# Minibinder mutations against an RNA 2',3'-cyclic phosphodiesterase

The binder covered a stretch of the target made up of exposed β-strands, the loops beside them and parts of the flanking helices. This surface mixed hydrophobic side chains with charged residues and accessible backbone. The target was the RNA 2',3'-cyclic phosphodiesterase from Candidatus Roizmanbacteria, possibly just one domain of it. All structures and binding effects described here were computed, and none was measured.

Target sequence: MRLFLGVSIPNESTKQMRTSIEAIKNEYPEFDWIPEENYHLTIFFFGERSEDKIPDMIEGIEQTIFDLDQTQLSMSRLGLFVKKGITMHVAYERNKTIEIIHDRIISILGSQTPQMHDIYIPHTTVAKYKLPSKQQYFHLKKKIQKISIDIEFQLDTLHLYESVSKKPFPEYRIIHTFHLQ

Starting 66-residue minibinder: NNNVDIEAVIEAFKRKYRDKIYSLPSKKLQAVAELLTWPKGLRDEGIKSAEELLRYLEKEGYIPKQ

Predicted complex (target, then binder):
């Protein structure tokens, strides 16, 4: 099972995102625009795990959050990652709570995780596209810089998700729900 | 010319300078992280080591000089 710990985006925040990106979405219909039902913030990607490990993972995740209060998350701009292609995303302001959870997962569940050395950048993917030329990248970057994002919501629950391969987009299934204090 | 494994350079940079990257203001942290996702852009700058990548980021104003 392909598993990750994540945050669902509230319906009201999704509406605000839709309004904010409407113009860029109309200008770039050739991008693979992520369906709104798939919007999420990933805290930690576990990758492939066997089903019999899930109870231990649930217990380990409870240990990462047992003393953490609810917090506010703030989406503040659009950004671009360019690994195998463009990933257009909504970036978040830094939040101590999700950074603590991410780092504690490494400590408690950690030696099998590829994120051990990564830089954790919280984001919500809204579109994907093929690898750009340098000129295409900077042109797109200038366009998205003109778009204002100022969307806040309460983080009160986390989900352990299964990512199920489906076309054209994966399906995300909630395996377990966790509550912050 | 002879290609450096820029992806290995980026991974070495992340391991070596993780704490320094996380000490940055949010906007600079995000800008650095986005730049690190584009190996071709960094290869085109002639970066061959984690130390050269740090120097490049200092020169460009992403990371303050020591």

At the outset, binder helix 1 lay along the target loop carrying D118 and I119. Helix 2 ran from target R94 and I121 past R77 to F81, and binder W38 followed in a loop. Each round was built on the baseline, the best design up to then, and compared with it.

## Round 1: Q30Y

Q30Y left predicted binding essentially unchanged, and the starting design remained the baseline. In helix 2, Q30 had hydrogen-bonded to target R77 and the backbone of Y92. Tyrosine gave up those bonds and rested against R77, A91 and I121, so nonpolar contact may have compensated for them.

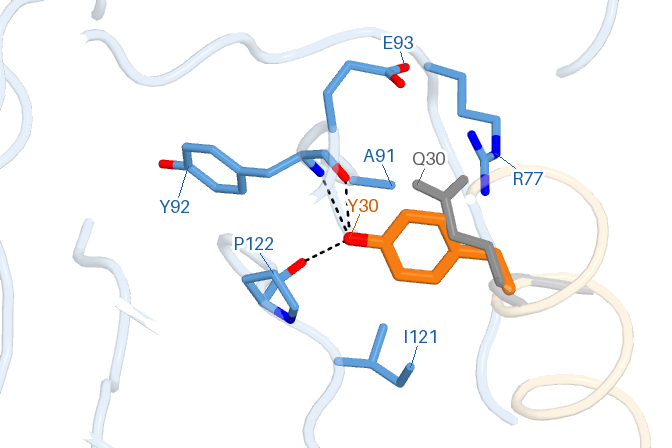
Q30Y near target R77, A91 and I121, with the old side chain gray, the new one orange and target residues blue. Only one of the repeated predictions is pictured each time, with dashes for its possible hydrogen bonds; the description keeps to bonds found in a majority of the models.

## Round 2: S26P/W38D

With S26P/W38D, predicted affinity decreased sharply, and the binder could not be placed reliably. S26 had touched target R94 from helix 2, while W38 had covered V82, K134, Y137 and F138. Proline can distort a helix and aspartate is a poor substitute on a largely hydrophobic patch, so either could have been responsible.

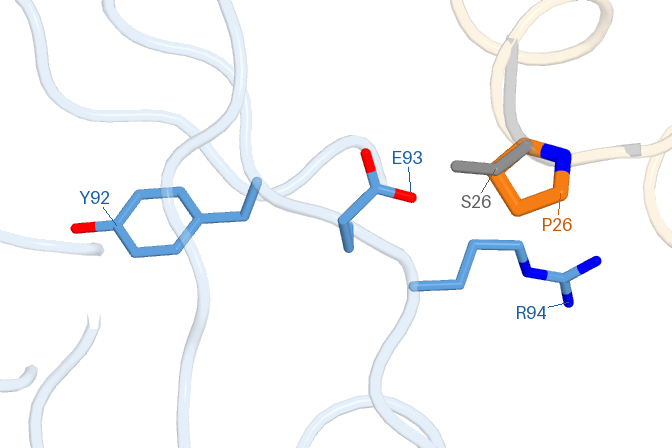
S26P by target E93 and R94, with the variant laid onto the earlier pose.

## Round 3: A31E

A31E came out far ahead in the prediction and became the baseline. Position 31, in helix 2, only grazed target R77 both before and after, although binder E34 gained a hydrogen bond to target H89. Added negative charge near the arginine may have helped, but the contacts did not fully explain so large a gain.

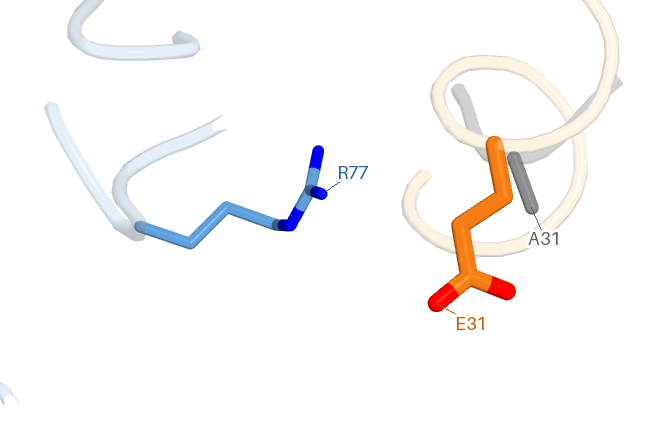
A31E beside target R77.

## Round 4: Q30N

Predicted binding was reduced by Q30N, which was discarded. Asparagine kept the hydrogen bond to the target's Y92 backbone but lost glutamine's contacts with R77 and A91. Binder E34 picked up a bond to the backbone of target L80. Being one carbon shorter, asparagine probably could not span the site as glutamine and tyrosine had.

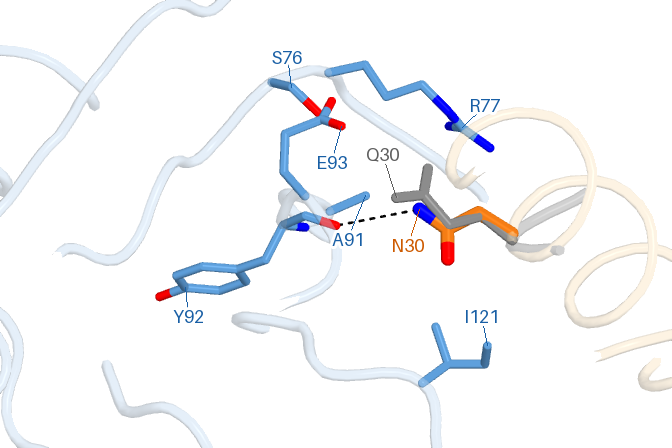
Q30N among target R77, A91 and Y92.

## Round 5: L29D

The L29D variant was expected to be a much weaker binder and was dropped. In helix 2, L29 had nestled against target R94 and I121; with aspartate, no dependable binding mode emerged. Even with an arginine nearby, the site appeared to need hydrophobic bulk, since burying a carboxylate is costly.

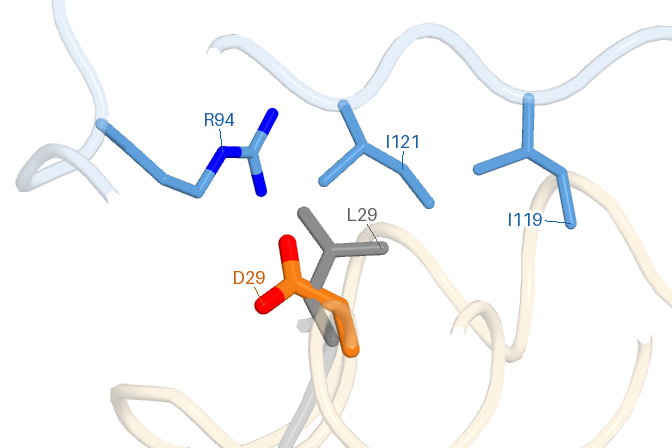
L29D facing target R94, I119 and I121.

## Round 6: E11N/L24Y/A33I

E11N/L24Y/A33I fell far behind in the prediction, with the complex left uncertain. E11 in helix 1 had sat near the like charge of target D118, loop residue L24 had brushed R94, and A33 in helix 2 had lain against I121. Branched isoleucine may have crowded that last contact, though the three mutations were not separated.

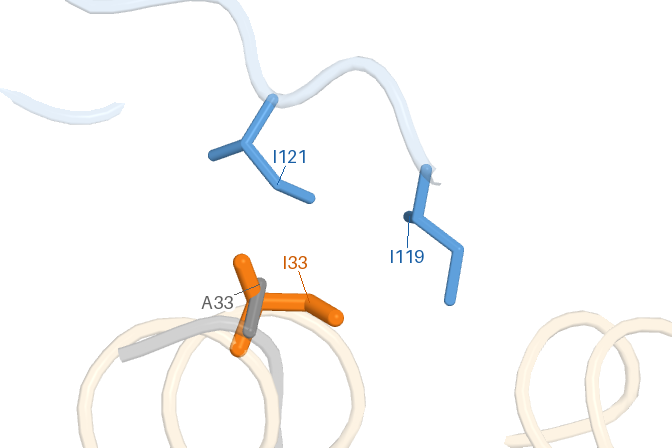
A33I next to target I119 and I121.

## Round 7: I21M/K27R/L29Q

Predicted affinity decreased greatly with I21M/K27R/L29Q, which gave no trustworthy placement. I21 in helix 1 had leaned on target I119, while K27 in helix 2 had scarcely reached R77. The first two swaps were conservative, making the polar glutamine against target R94 and I121 a plausible but unproven cause.

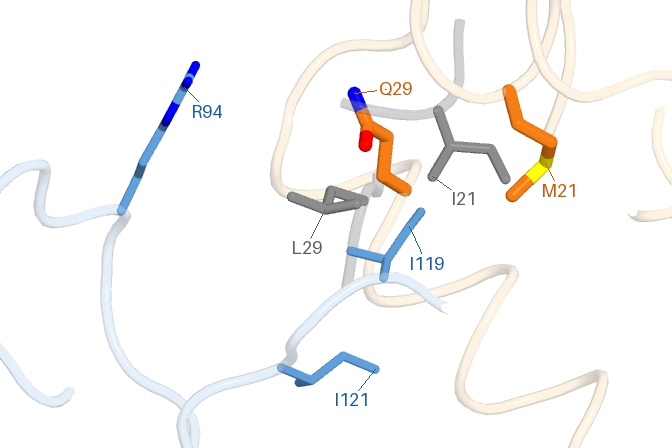
L29Q and I21M around target R94, I119 and I121.

## Round 8: R18K/T37M/W38Y

R18K/T37M/W38Y reduced predicted binding and was not kept. In helix 1, K18 traded arginine's contact with target H117 for a hydrogen bond to the M116 backbone. At the end of helix 2, M37 still touched F81 but lacked threonine's hydroxyl, bonding to V82 and K83 only through its backbone. The smaller ring of Y38 retained V82 and Y137 but missed K134, and binder E34 lost its bond to H89. New contacts from binder K14 and P39 apparently did not compensate.

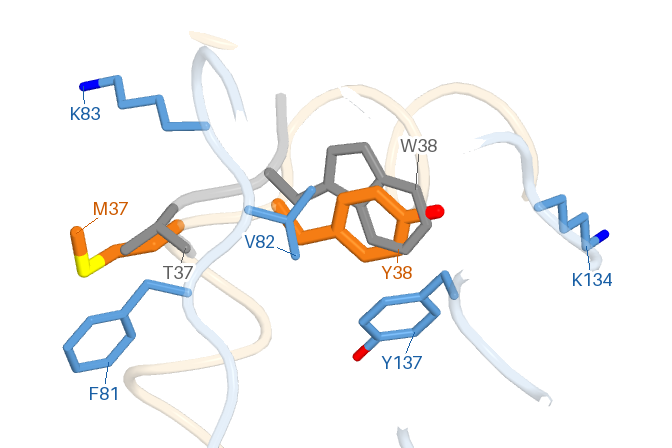
T37M and W38Y by target F81, V82, K134 and Y137.

## Round 9: Q30Y/E31A/W38N

A much weaker binder was expected from Q30Y/E31A/W38N. Y30 met target A91 and I121 and bonded to the Y92 and P122 backbones, but no longer engaged R77. N38 held V82 while losing K134 and Y137, and binder E34 lost G79 and H89. Since Q30Y alone had been neutral in the starting design, reversing round 3 and removing the tryptophan were the likelier causes.

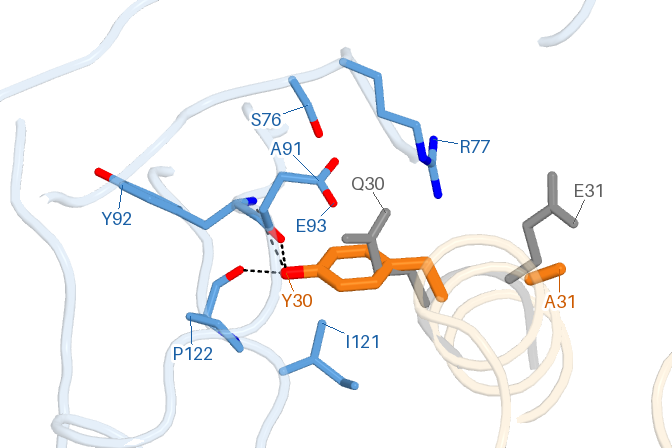
Q30Y and E31A near target R77, A91, Y92 and I121.

## Round 10: R18H/Q30V/E34W

R18H/Q30V/E34W came out far behind, and no convincing complex was predicted. In helix 2, E34 had formed a salt bridge with target R77, bonded to H89 and lain across G79, L80 and F81. Tryptophan removed that charge and added bulk, valine could not replace the hydrogen bonds of Q30, and histidine altered the residue facing target H117. Their shares of the loss were unknown.

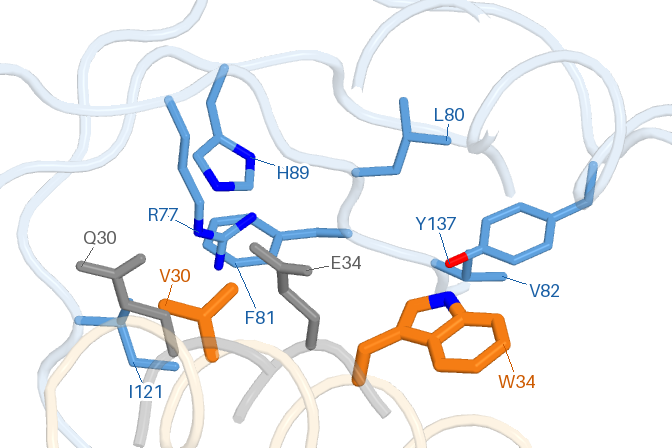
E34W and Q30V near target R77, L80, F81 and H89.

## Round 11: T37W

On its own, T37W caused a large decrease in predicted affinity. Tryptophan still touched target F81 but lost threonine's hydrogen bond to the V82 backbone and its contact with K83. Binder W38 also slipped off target K134, while S26 gained contact with E93. This suggested that the strand edge suited a small hydroxyl-bearing residue.

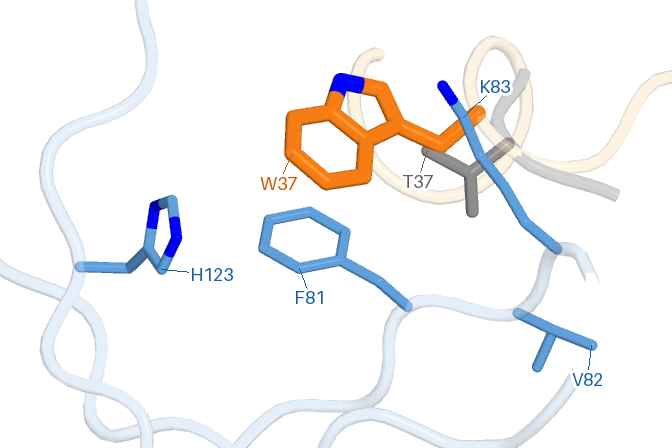
T37W against target F81, V82 and K83.

## Round 12: L29E

Predicted binding was severely reduced by L29E. As with aspartate, the binder's position became uncertain once leucine no longer covered target R94 and I121. A longer acid was no remedy, which pointed to polarity as the problem.

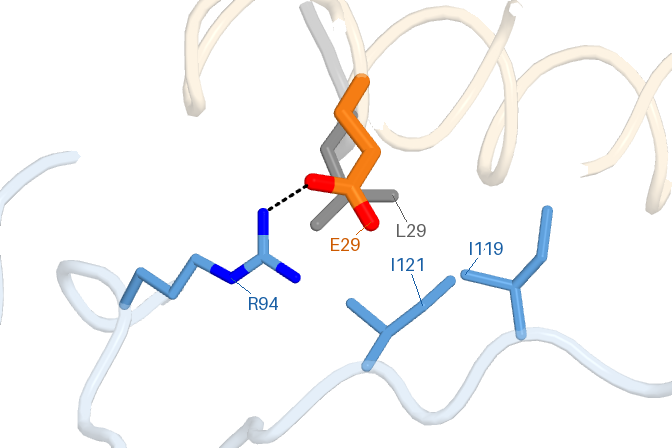
L29E facing target R94, I119 and I121.

## Round 13: Q30N/K40Q

The Q30N/K40Q variant was expected to be a weaker binder, so the round 3 baseline stood. N30 only skimmed target R77, A91, Y92 and I121, without glutamine's hydrogen bonds. Position 40 in helix 3 made no lasting target contact in either form. Given round 4, Q30N was probably enough to explain the loss.

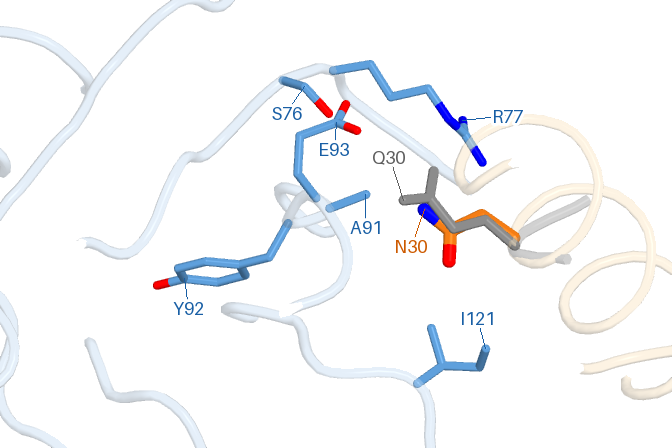
Q30N beside target R77, A91, Y92 and I121.

## Round 14: Y62D

Y62D decreased predicted affinity and was set aside. Y62, in a loop near the binder's C-terminus, had made only glancing contact with target K141, and aspartate formed no steady interaction despite its opposite charge. So small a change in contacts left the result unexplained.

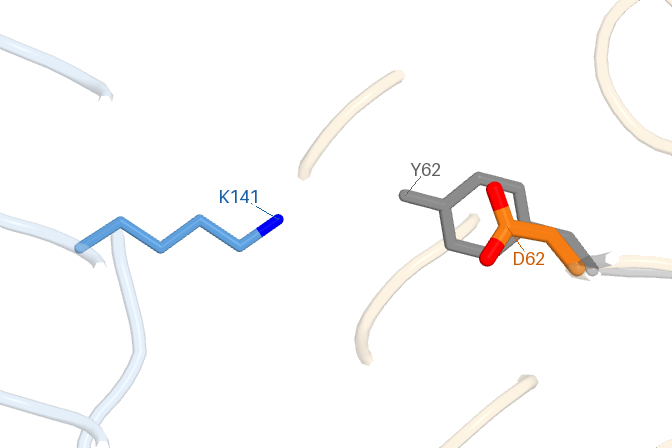
Y62D near target K141.

## Round 15: L29F/T37S

L29F/T37S improved predicted binding, and both mutations entered the baseline. F29 kept target R94 and I121 and also reached I119, consistent with a hydrophobic site that had room to spare. S37 preserved the F81 contact and the hydrogen bond to the V82 backbone. Binder K14 and R18 also settled against I119 and L24 made a backbone bond to R94, although the Q30–R77 and E34–H89 bonds were lost. Neither mutation was tested alone.

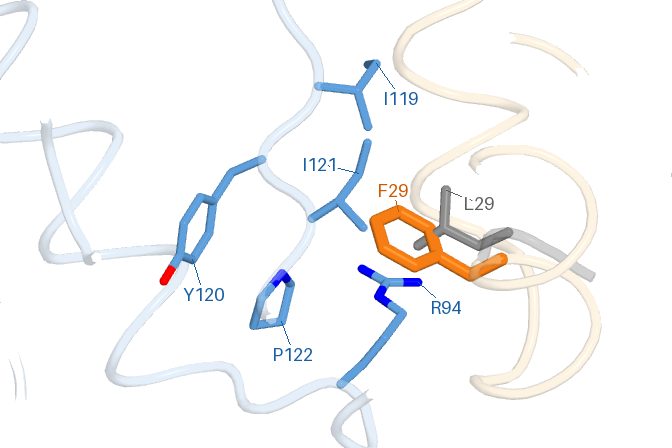
L29F among target R94, I119 and I121.

## Round 16: R18Y/Q30M/E34H

With R18Y/Q30M/E34H the design came out far behind in the prediction, and its placement was unreliable. The mutations removed the groups behind the R18 salt bridge to target D103, the Q30 hydrogen bonds to S76 and Y92, and the E34 salt bridge to R77. Losing these polar anchors together probably accounted for the drop.

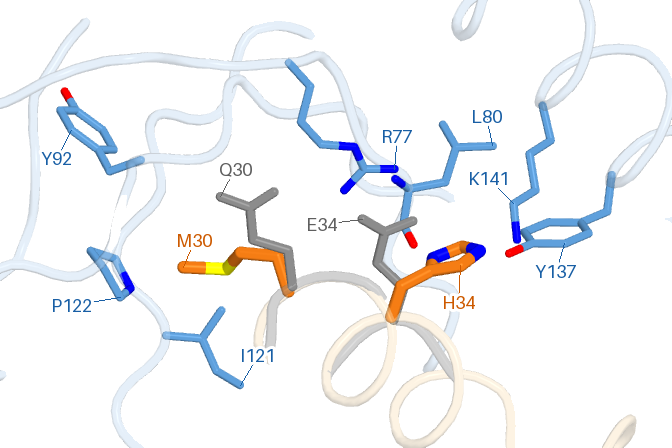
E34H and Q30M by target R77, L80 and Y92, with the variant laid onto the earlier pose.

## Round 17: E11A/P39A/G41Y

Predicted affinity increased with E11A/P39A/G41Y, and all three were carried forward. Positions 11 and 39 had no persistent target contact before or after. In helix 3, Y41 reached target K134 and F138, where glycine had offered nothing, while binder W38 relinquished K134. The Q30–R77 and E34–H89 bonds returned in place of bonds to S76 and L80. The new aromatic contact was the most visible explanation, though it was not isolated.

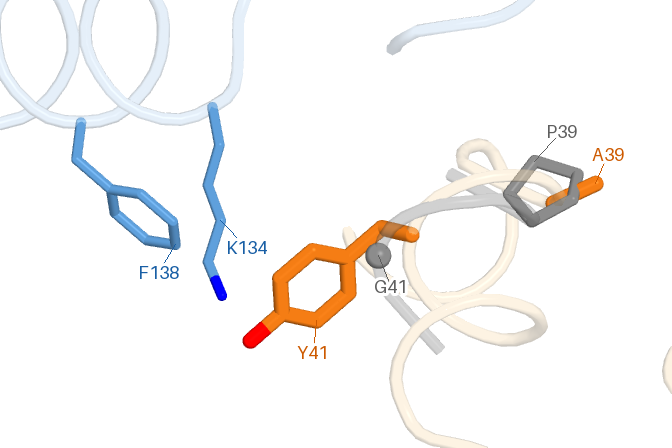
G41Y and P39A near target K134 and F138.

## Round 18: Y22F/E31M/A33F

Y22F/E31M/A33F greatly reduced predicted binding and yielded no credible complex. In helix 1, Y22 had touched target R94 and I119 and hydrogen-bonded to the Y120 backbone, which phenylalanine's side chain cannot do. E31M removed the charge near target R77, and A33F put a large ring at the close contact with I121. Any of these could have contributed.

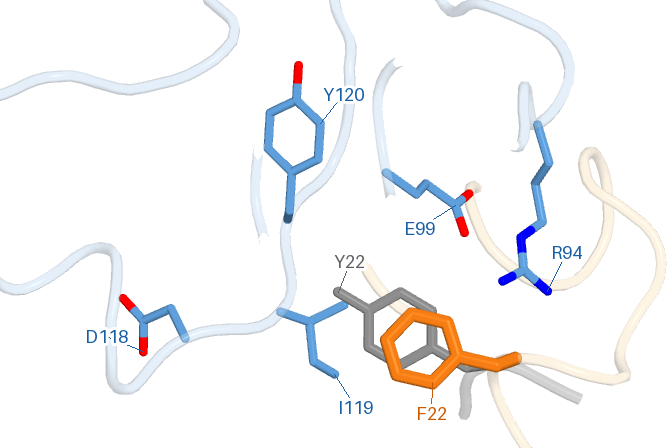
Y22F among target R94, I119 and Y120.

## The final design

The best design was that of round 17, carrying E11A/L29F/A31E/T37S/P39A/G41Y. It was expected to be a much stronger binder than the starting design, and its interface was predicted with confidence.

Final sequence: NNNVDIEAVIAAFKRKYRDKIYSLPSKKFQEVAELLSWAKYLRDEGIKSAEELLRYLEKEGYIPKQ

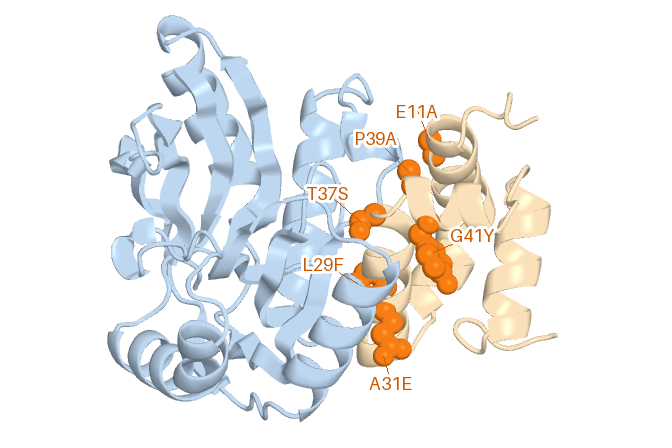
The final complex, with the target pale blue, the binder pale orange and side chains that differ from the start as orange spheres.

## What this target wants from a binder

The predictions favored hydrophobic cover for target I119, I121 and R94, supplied by binder I21, Y22, A33 and leucine or phenylalanine at 29. Around target R77, they favored glutamate at 31 and a long side chain, glutamine or tyrosine, at 30. The final design also relied on salt bridges in the model, notably binder E34 to target R77 and R18 to D103, though these binder residues were only ever changed in combination.

Farther along, the predictions favored serine or threonine at binder position 37 to bond to the target's V82 backbone. Aromatic residues completed the interface, with W38 on target V82 and Y137, and Y41 on K134 and F138.

The clearest things to avoid, by prediction, were acids at binder position 29, asparagine at 30, tryptophan at 37 and aspartate at 62. Enlarging A33 or replacing Y22 or W38 also fared poorly, but only alongside other mutations, so those cautions were less certain.